User: What surface of the DUF3658 domain-containing protein from Variovorax does this nanobody cover?

Target: MPRRCKVFGRIWPEADVHPGHASWGFRTMTDNDTFDTELSPAEREQVARLPESDLALIDAALLSQVTGQWRKVARVVGMAMLSMPDHTEDVPDAFFARRVALLVESGRLESQGDLRRMRFSEVRWRSA

Starting nanobody: EVQLVESGGGLVQAGGSLRLSCVASGIILKNNINAWYRQPPGNERDWVATIFIDYLSYADSVKGRFTVSRDNAKNTLYLQMNSLEPEDTATYYCWDHKARIWGQGTLVTVSS

A model of the two together, with the target as the first chain:
């Protein structure tokens, strides 16, 4: 089943627990085996076909979920995806995460943590 | 009742300028995602520009010629169109993403 309609509840709701080391003694799906920003070959073709309007809307939707307070990238991505129109429901959350990283790189957002891992990174508006 | 009303369209010669307005009622545009679209005669609606606060994005075909802006005190979205070309002839619509509504449109005709 492709990545369909991401709902906010699929992003684990609790604040990330950061014990001093591995939390369970086993790997989670947020391990370094894959990054949250990784796209499959099919997903790469899909996002390459996105029109300019959808890119602008994705960026604007992401920015609309950011505040002056640190917020988990996973929350920003999940909330932005929920605001998107139906024709974009197949756009993967990994692509939204890549757009967050570009918004940080362009100077619109501050970040902390590893932007390749949505649950282990945070963003906020860059202060004046 | 939520409404967007465009105005400012008309006939203009190539190279000229127009400023379109979109007045919103029943919804506050501040902190919303807004956009301008246009529909050339006999064609599909094309994206022109998107605005969110100070984030501005433009279709390649209008970059450097068009400027989107918003006056929150007047609850009005603007599109300043400079260096108009016959290919810019279209009905122009404003859009509010939160309310998922279009305006009625305003016709711009650019003559050679």
């Amino acid at each position: 089943m492709p990545r369909r309609c991401k709902v906010f509840g699929r992003i684990w709701p609790e604040a990330d627990v950061h014990p001093g080391h591995a939390s369970w003694g086993f790997r989670t799906m947020t391990d370094n085996d894959t990054f949250d920003t990784e796209l499959s070959p099919a997903e790469r073709e899909q996002v390459a076909r996105l029109p300019e309007s959808d890119l602008a809307l994705i960026d604007a939707a992401l920015l609309s979920q950011v505040t002056g307070q640190w917020r988990k990238v996973a929350r920003v991505v999940g909330m932005a995806m929920l605001s998107m129109p139906d024709h974009t429901e197949d756009v993967p959350d990994a692509f939204f995460a890549r757009r967050v990283a570009l918004l940080v790189e362009s100077g619109r957002l501050e970040s902390q943590g590893d932007l390749r891992r949505m649950r282990f990174s945070e963003v906020r508006w860059r202060s004046a | 009742e939520v409404q967007l009303v465009e105005s400012g369209g008309g006939l203009v010669q190539a190279g000229g300028s127009l400023r379109l307005s979109c007045v919103a009622s029943g919804i506050i545009l501040k902190n919303n995602i807004n956009a301008w679209y246009r529909q050339p005669p006999g064609n599909e609606r094309d994206w022109v520009a998107t605005i969110f606060i100070d984030y501005l994005s433009y279709a390649d075909s209008v970059k450097g010629r068009f400027t989107v802006s918003r006056d929150n005190a007047k609850n009005t979205l603007y599109l300043q169109m400079n260096s108009l070309e016959p290919e810019d002839t279209a009905t122009y619509y404003c859009w509010d993403h939160k309310a998922r509504i279009w305006g009625q449109g305003t016709l711009v005709t650019v003559s050679s």

Model: It covers a mostly helical surface, centered on target residues Glu52 to Ser64 and extending to Ser83, Arg108 and Trp125. The target's Leu57, Ala60 and Leu63 form a nonpolar middle, bordered by its charged Glu52, Asp59 and Arg108. All three binder CDR loops take part, along with framework residues Trp47 and Asp60.

Numbering runs sequentially along each chain and follows no antibody scheme. Every structure and binding effect discussed here is computed, not measured.

User: What does F52V, in CDR2, do to the starting design?

Model: The modelled interaction gets much weaker. Binder Phe52 rests against target Leu63, Ser64 and Trp125, whereas the valine design has no reliable placement. A short, branched side chain probably cannot span the patch that the ring covers.

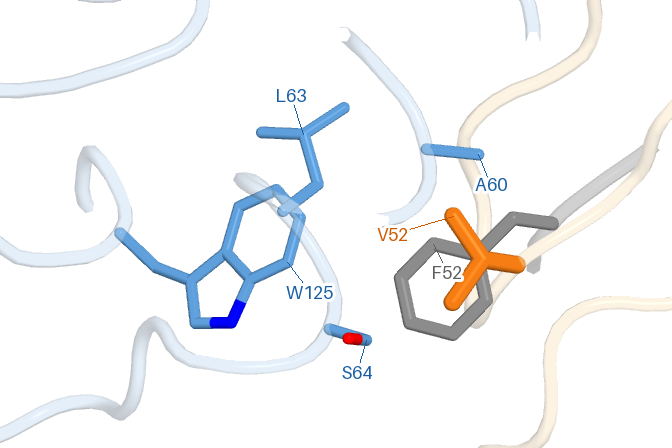
F52V is shown near target Leu63, Ser64 and Trp125, with the old side chain gray, the new one orange and target residues blue. Here and below, any dashes link polar atoms that lie close in one sampled model; some don't hold up in repeat predictions, and the text doesn't count them.

User: And Y55R, in the same loop?

Model: It is predicted to bind far worse. Binder Tyr55 hydrogen-bonds to target Asp59 and lies against Asp59, Ala60, Leu63 and Arg108. With arginine, no convincing complex emerges. Although it could in principle pair with Asp59, it gives up the ring and may be repelled by Arg108.

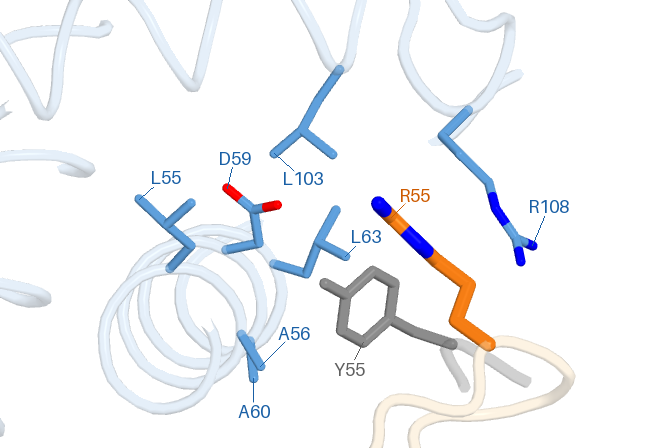
Y55R appears among target Asp59, Ala60, Leu63 and Arg108.

User: How does D54F fare next door?

Model: The calculation strongly disfavors it. Binder Asp54 makes a salt bridge and a backbone hydrogen bond with target Arg108. Phenylalanine cannot supply that charge pairing, which may be why the nanobody's position becomes uncertain.

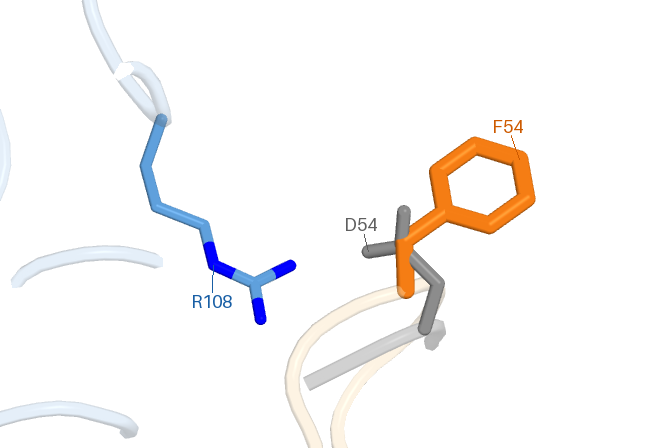
D54F is drawn beside target Arg108.

User: What about the polar mutation F52N?

Model: It is predicted to be very harmful. The binder ring's packing with target Leu63, Ser64 and Trp125 gives way to no dependable arrangement. Asparagine is likely too small and polar for this largely hydrophobic patch.

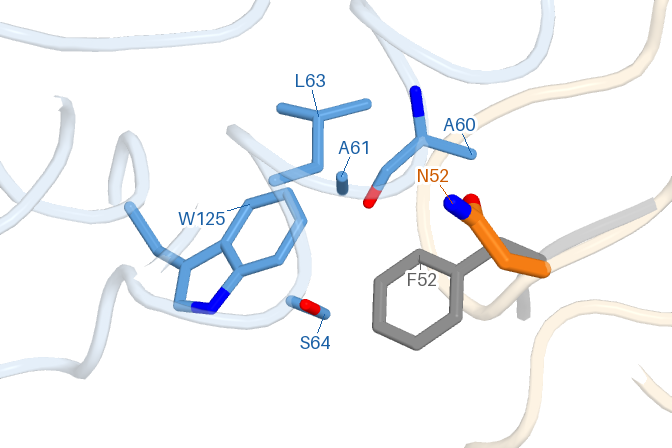
F52N is laid onto the earlier design's pose, near target Leu63, Ser64 and Trp125.

User: In CDR1, what happens with I33M?

Model: Predicted binding is much worse. Binder Ile33 sits against target Leu57, Ala60 and Ala61, but the methionine design cannot be placed with confidence. Both side chains are hydrophobic, so shape may matter, with compact isoleucine fitting the helix better than a longer, flexible chain.

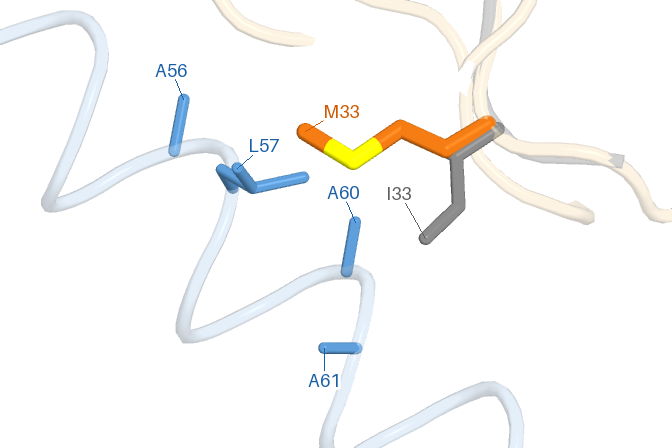
I33M is overlaid on the earlier pose, beside target Leu57, Ala60 and Ala61.

User: Suppose T50I in CDR2 comes with H97Y in CDR3?

Model: The pair is heavily disfavored by the calculation. In the incumbent, still the starting design, Thr50 grazes target Ala56 and Ala60, while binder His97 leans on target Leu57 and hydrogen-bonds to the Ser83 backbone. The new design has no trustworthy geometry, and neither mutation can be blamed separately.

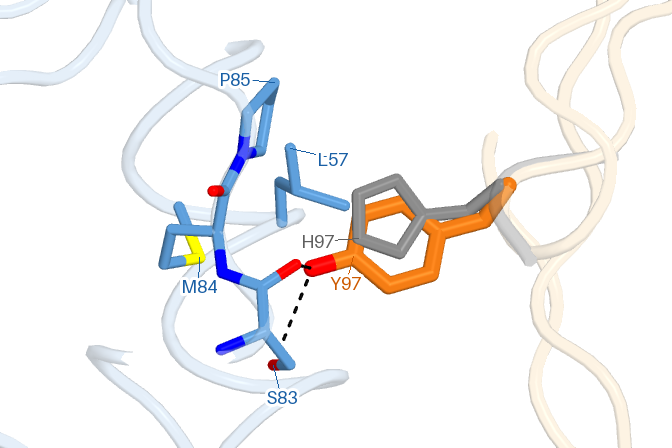
H97Y is shown with target Leu57, Ser83, Met84 and Pro85.

User: What does A99T do in CDR3?

Model: The modelled interaction gets stronger, and this design becomes the incumbent. Neither alanine nor threonine keeps a consistent contact with the target, but binder Trp95 now packs against target Leu57. Threonine may subtly reshape the loop, though its own contacts do not explain the gain.

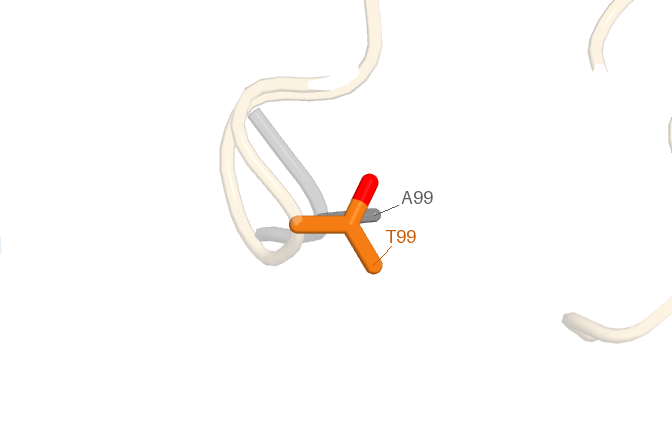
A99T is shown with no target residue close enough to draw.

User: With A99T carried forward, what about D54G?

Model: That design is predicted to bind far worse. The incumbent's Asp54 forms a salt bridge with target Arg108, and glycine leaves the complex poorly defined. A bulky replacement and a tiny one both fare badly, suggesting that the missing carboxylate is the shared problem.

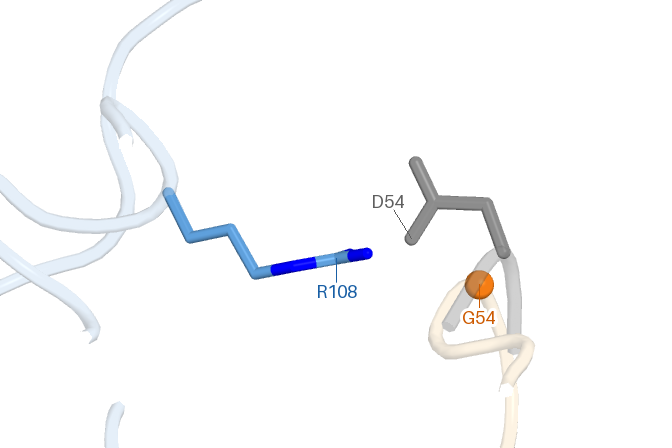
D54G appears next to target Arg108.

User: And L56D, also in CDR2?

Model: It weakens the modelled interaction greatly. Like the leucine before it, the binder's new aspartate only brushes target Arg108. Elsewhere, binder His97 gains packing with target Ser83, but binder Tyr55 loses its hydrogen bond to target Asp59. The added charge may unsettle the neighboring tyrosine without earning a salt bridge.

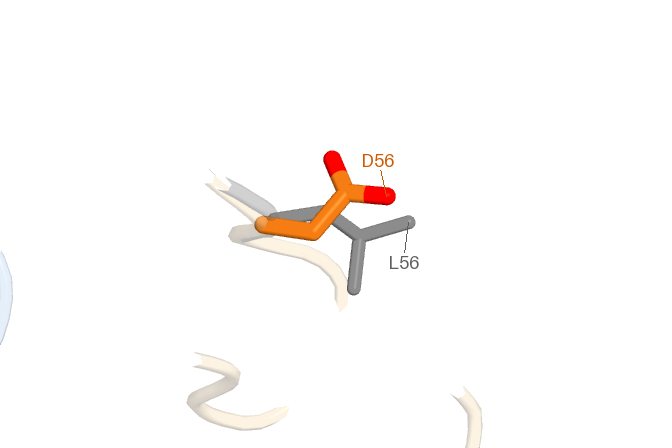
L56D is pictured with no target residue near enough to include.

User: How do T50P and D54G behave together?

Model: They are predicted to be very harmful. Binder Thr50's light touch on target Ala56 and Ala60 and binder Asp54's salt bridge to target Arg108 give way to an unresolved binding mode. Proline could distort the backbone, but D54G is already strongly disfavored alone, so proline's share is unknown.

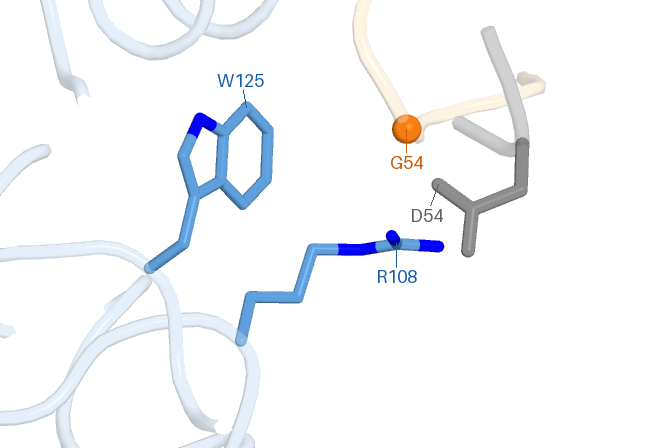
D54G is superimposed on the earlier pose, with target Arg108 and Trp125.

User: What does the calculation make of F52L?

Model: It disfavors the mutation by a wide margin. Binder Leu52 retains contact with target Leu63 and Ser64 and adds Ala60, but no longer packs against Trp125. Hydrophobicity alone seems insufficient, and the ring's contact with that tryptophan may be part of what is needed.

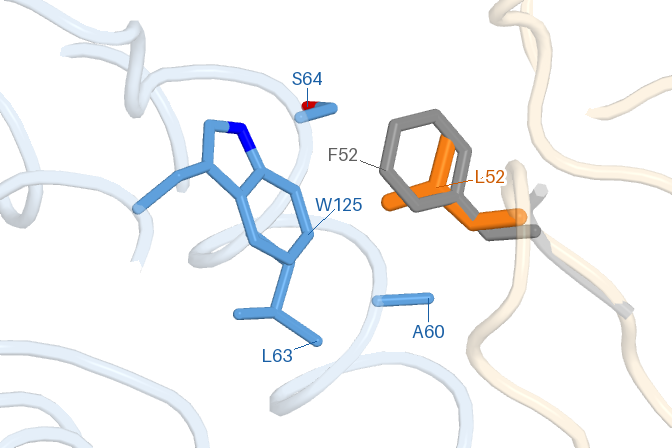
F52L is shown among target Ala60, Leu63, Ser64 and Trp125.

User: And F52Y?

Model: Predicted binding is far worse here too. Tyrosine meets target Leu63, Ser64 and Trp125 just as phenylalanine does, and binder His97 adds packing with target Ser83, so the contacts do not explain the result. One possibility is that the hydroxyl is costly to bury.

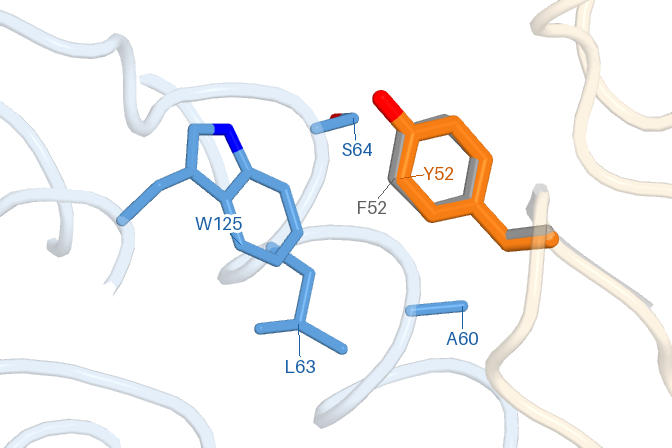
F52Y is drawn with target Leu63, Ser64 and Trp125.

User: What about A59N, at the far end of CDR2?

Model: The modelled interaction becomes much weaker. Either side chain makes only glancing contact with target Glu52. However, neighboring binder Asp60 loses its backbone hydrogen bond to that glutamate, while binder His97 gains packing with target Ser83. The larger asparagine may shift the local backbone out of bonding position.

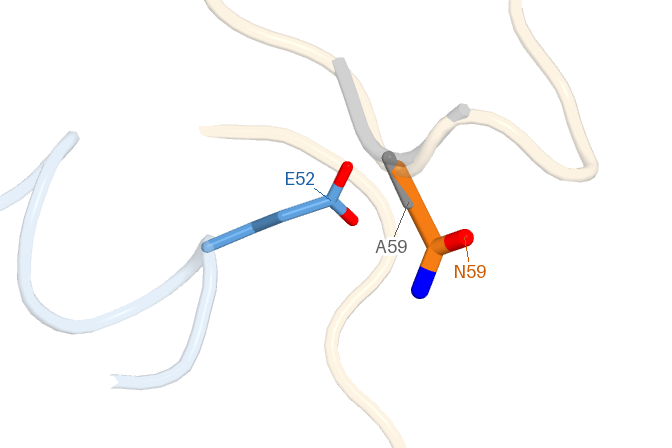
A59N appears beside target Glu52.

User: What if F52Y is combined with H97Q?

Model: This design is predicted to bind much worse than the incumbent. Binder Tyr52 keeps the contacts with target Leu63, Ser64 and Trp125. Binder Gln97 preserves the hydrogen bond to the target's Ser83 backbone but drops histidine's packing against Leu57, and binder Arg100 loses its own bond to that backbone. Since F52Y alone is strongly disfavored, glutamine's effect is unclear.

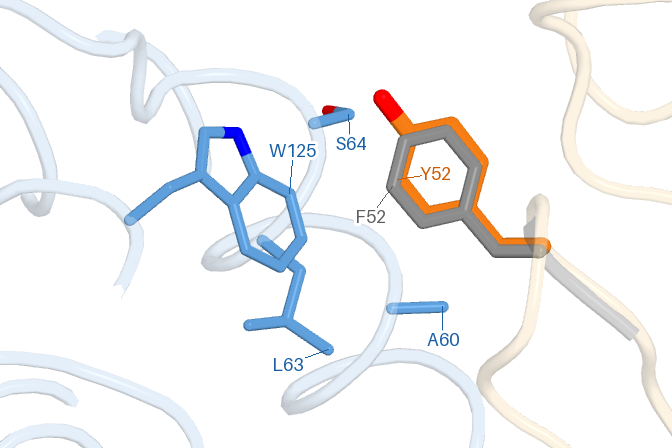
F52Y, from the paired design, is shown near target Leu63, Ser64 and Trp125.

User: How about I33Y in CDR1 with S57Y in CDR2?

Model: The calculation strongly disfavors the combination. In the incumbent, Ile33 nestles against target Leu57, Ala60 and Ala61, and binder Ser57 skims target Ala56. With both tyrosines, the nanobody finds no clear seat. Crowding against the helix is plausible, but either ring could be responsible.

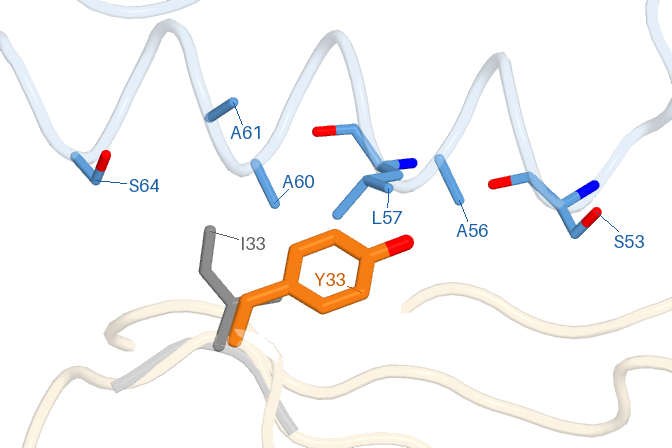
I33Y is laid onto the earlier pose, near target Ala56, Leu57, Ala60 and Ala61.

User: And N32R in CDR1 with H97F in CDR3?

Model: Together they are predicted to be helpful, making this design the incumbent. Binder position 32 has no lasting target contact as either asparagine or arginine. Binder Phe97 gives up histidine's hydrogen bond to the target's Ser83 backbone, keeps the contact with Leu57, and packs against Ser83, Met84 and Pro85. Broader nonpolar contact plausibly outweighs the lost bond, but neither mutation appears alone, so the credit belongs to the pair.

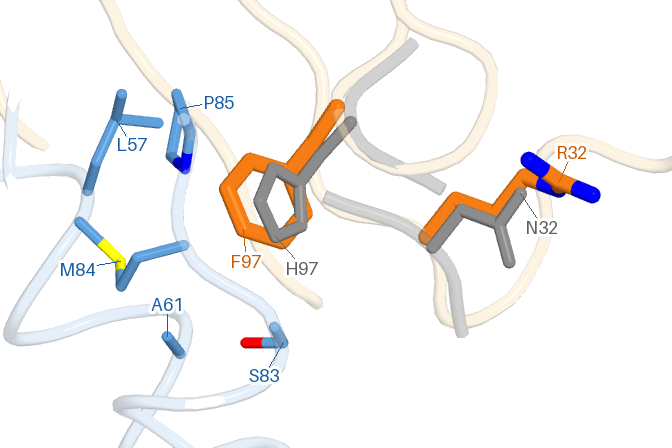
H97F and N32R are shown with target Leu57, Ala61, Ser83, Met84 and Pro85.

User: Which design is best overall?

Model: The one carrying N32R, H97F and A99T is predicted to bind far better than the start, with a confidently modelled interface.

Its sequence is: EVQLVESGGGLVQAGGSLRLSCVASGIILKNRINAWYRQPPGNERDWVATIFIDYLSYADSVKGRFTVSRDNAKNTLYLQMNSLEPEDTATYYCWDFKTRIWGQGTLVTVSS

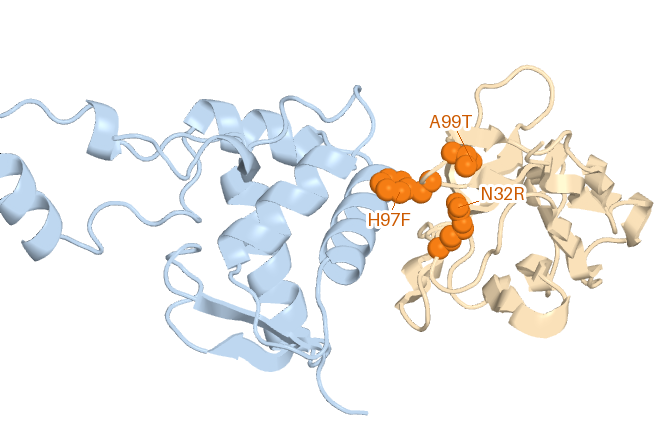
The whole final complex shows the target in pale blue and the binder in pale orange, with the N32R, H97F and A99T side chains as orange spheres.

User: What does this target want from a binder?

Model: The predictions favor closely fitted nonpolar side chains with polar anchors around them. In CDR2, that means Phe52 against target Leu63, Ser64 and Trp125, an acidic binder Asp54 for target Arg108, and binder Tyr55 to pack along the helix and hydrogen-bond to target Asp59. In CDR1, compact Ile33 sits over target Ala60.

In CDR3, the favored design sets Trp95 and Phe97 against target Leu57, with Phe97 also covering target Ser83 through Pro85. Binder Arg100 bonds to the Ser83 backbone and touches Pro85. Binder Thr99 is favored without steady contact, while Arg32 is supported only alongside Phe97. In the framework, Trp47 covers target Glu52, Ser53 and Ala56, and binder Asp60 keeps a backbone hydrogen bond with that glutamate despite their like charges, though no design varies either position.

In the binder, the calculations argue against replacing Phe52, even with leucine or tyrosine, removing the charge at 54, or introducing Met33 or Arg55. They also disfavor L56D and A59N, peripheral mutations that each come with the loss of a neighbor's hydrogen bond.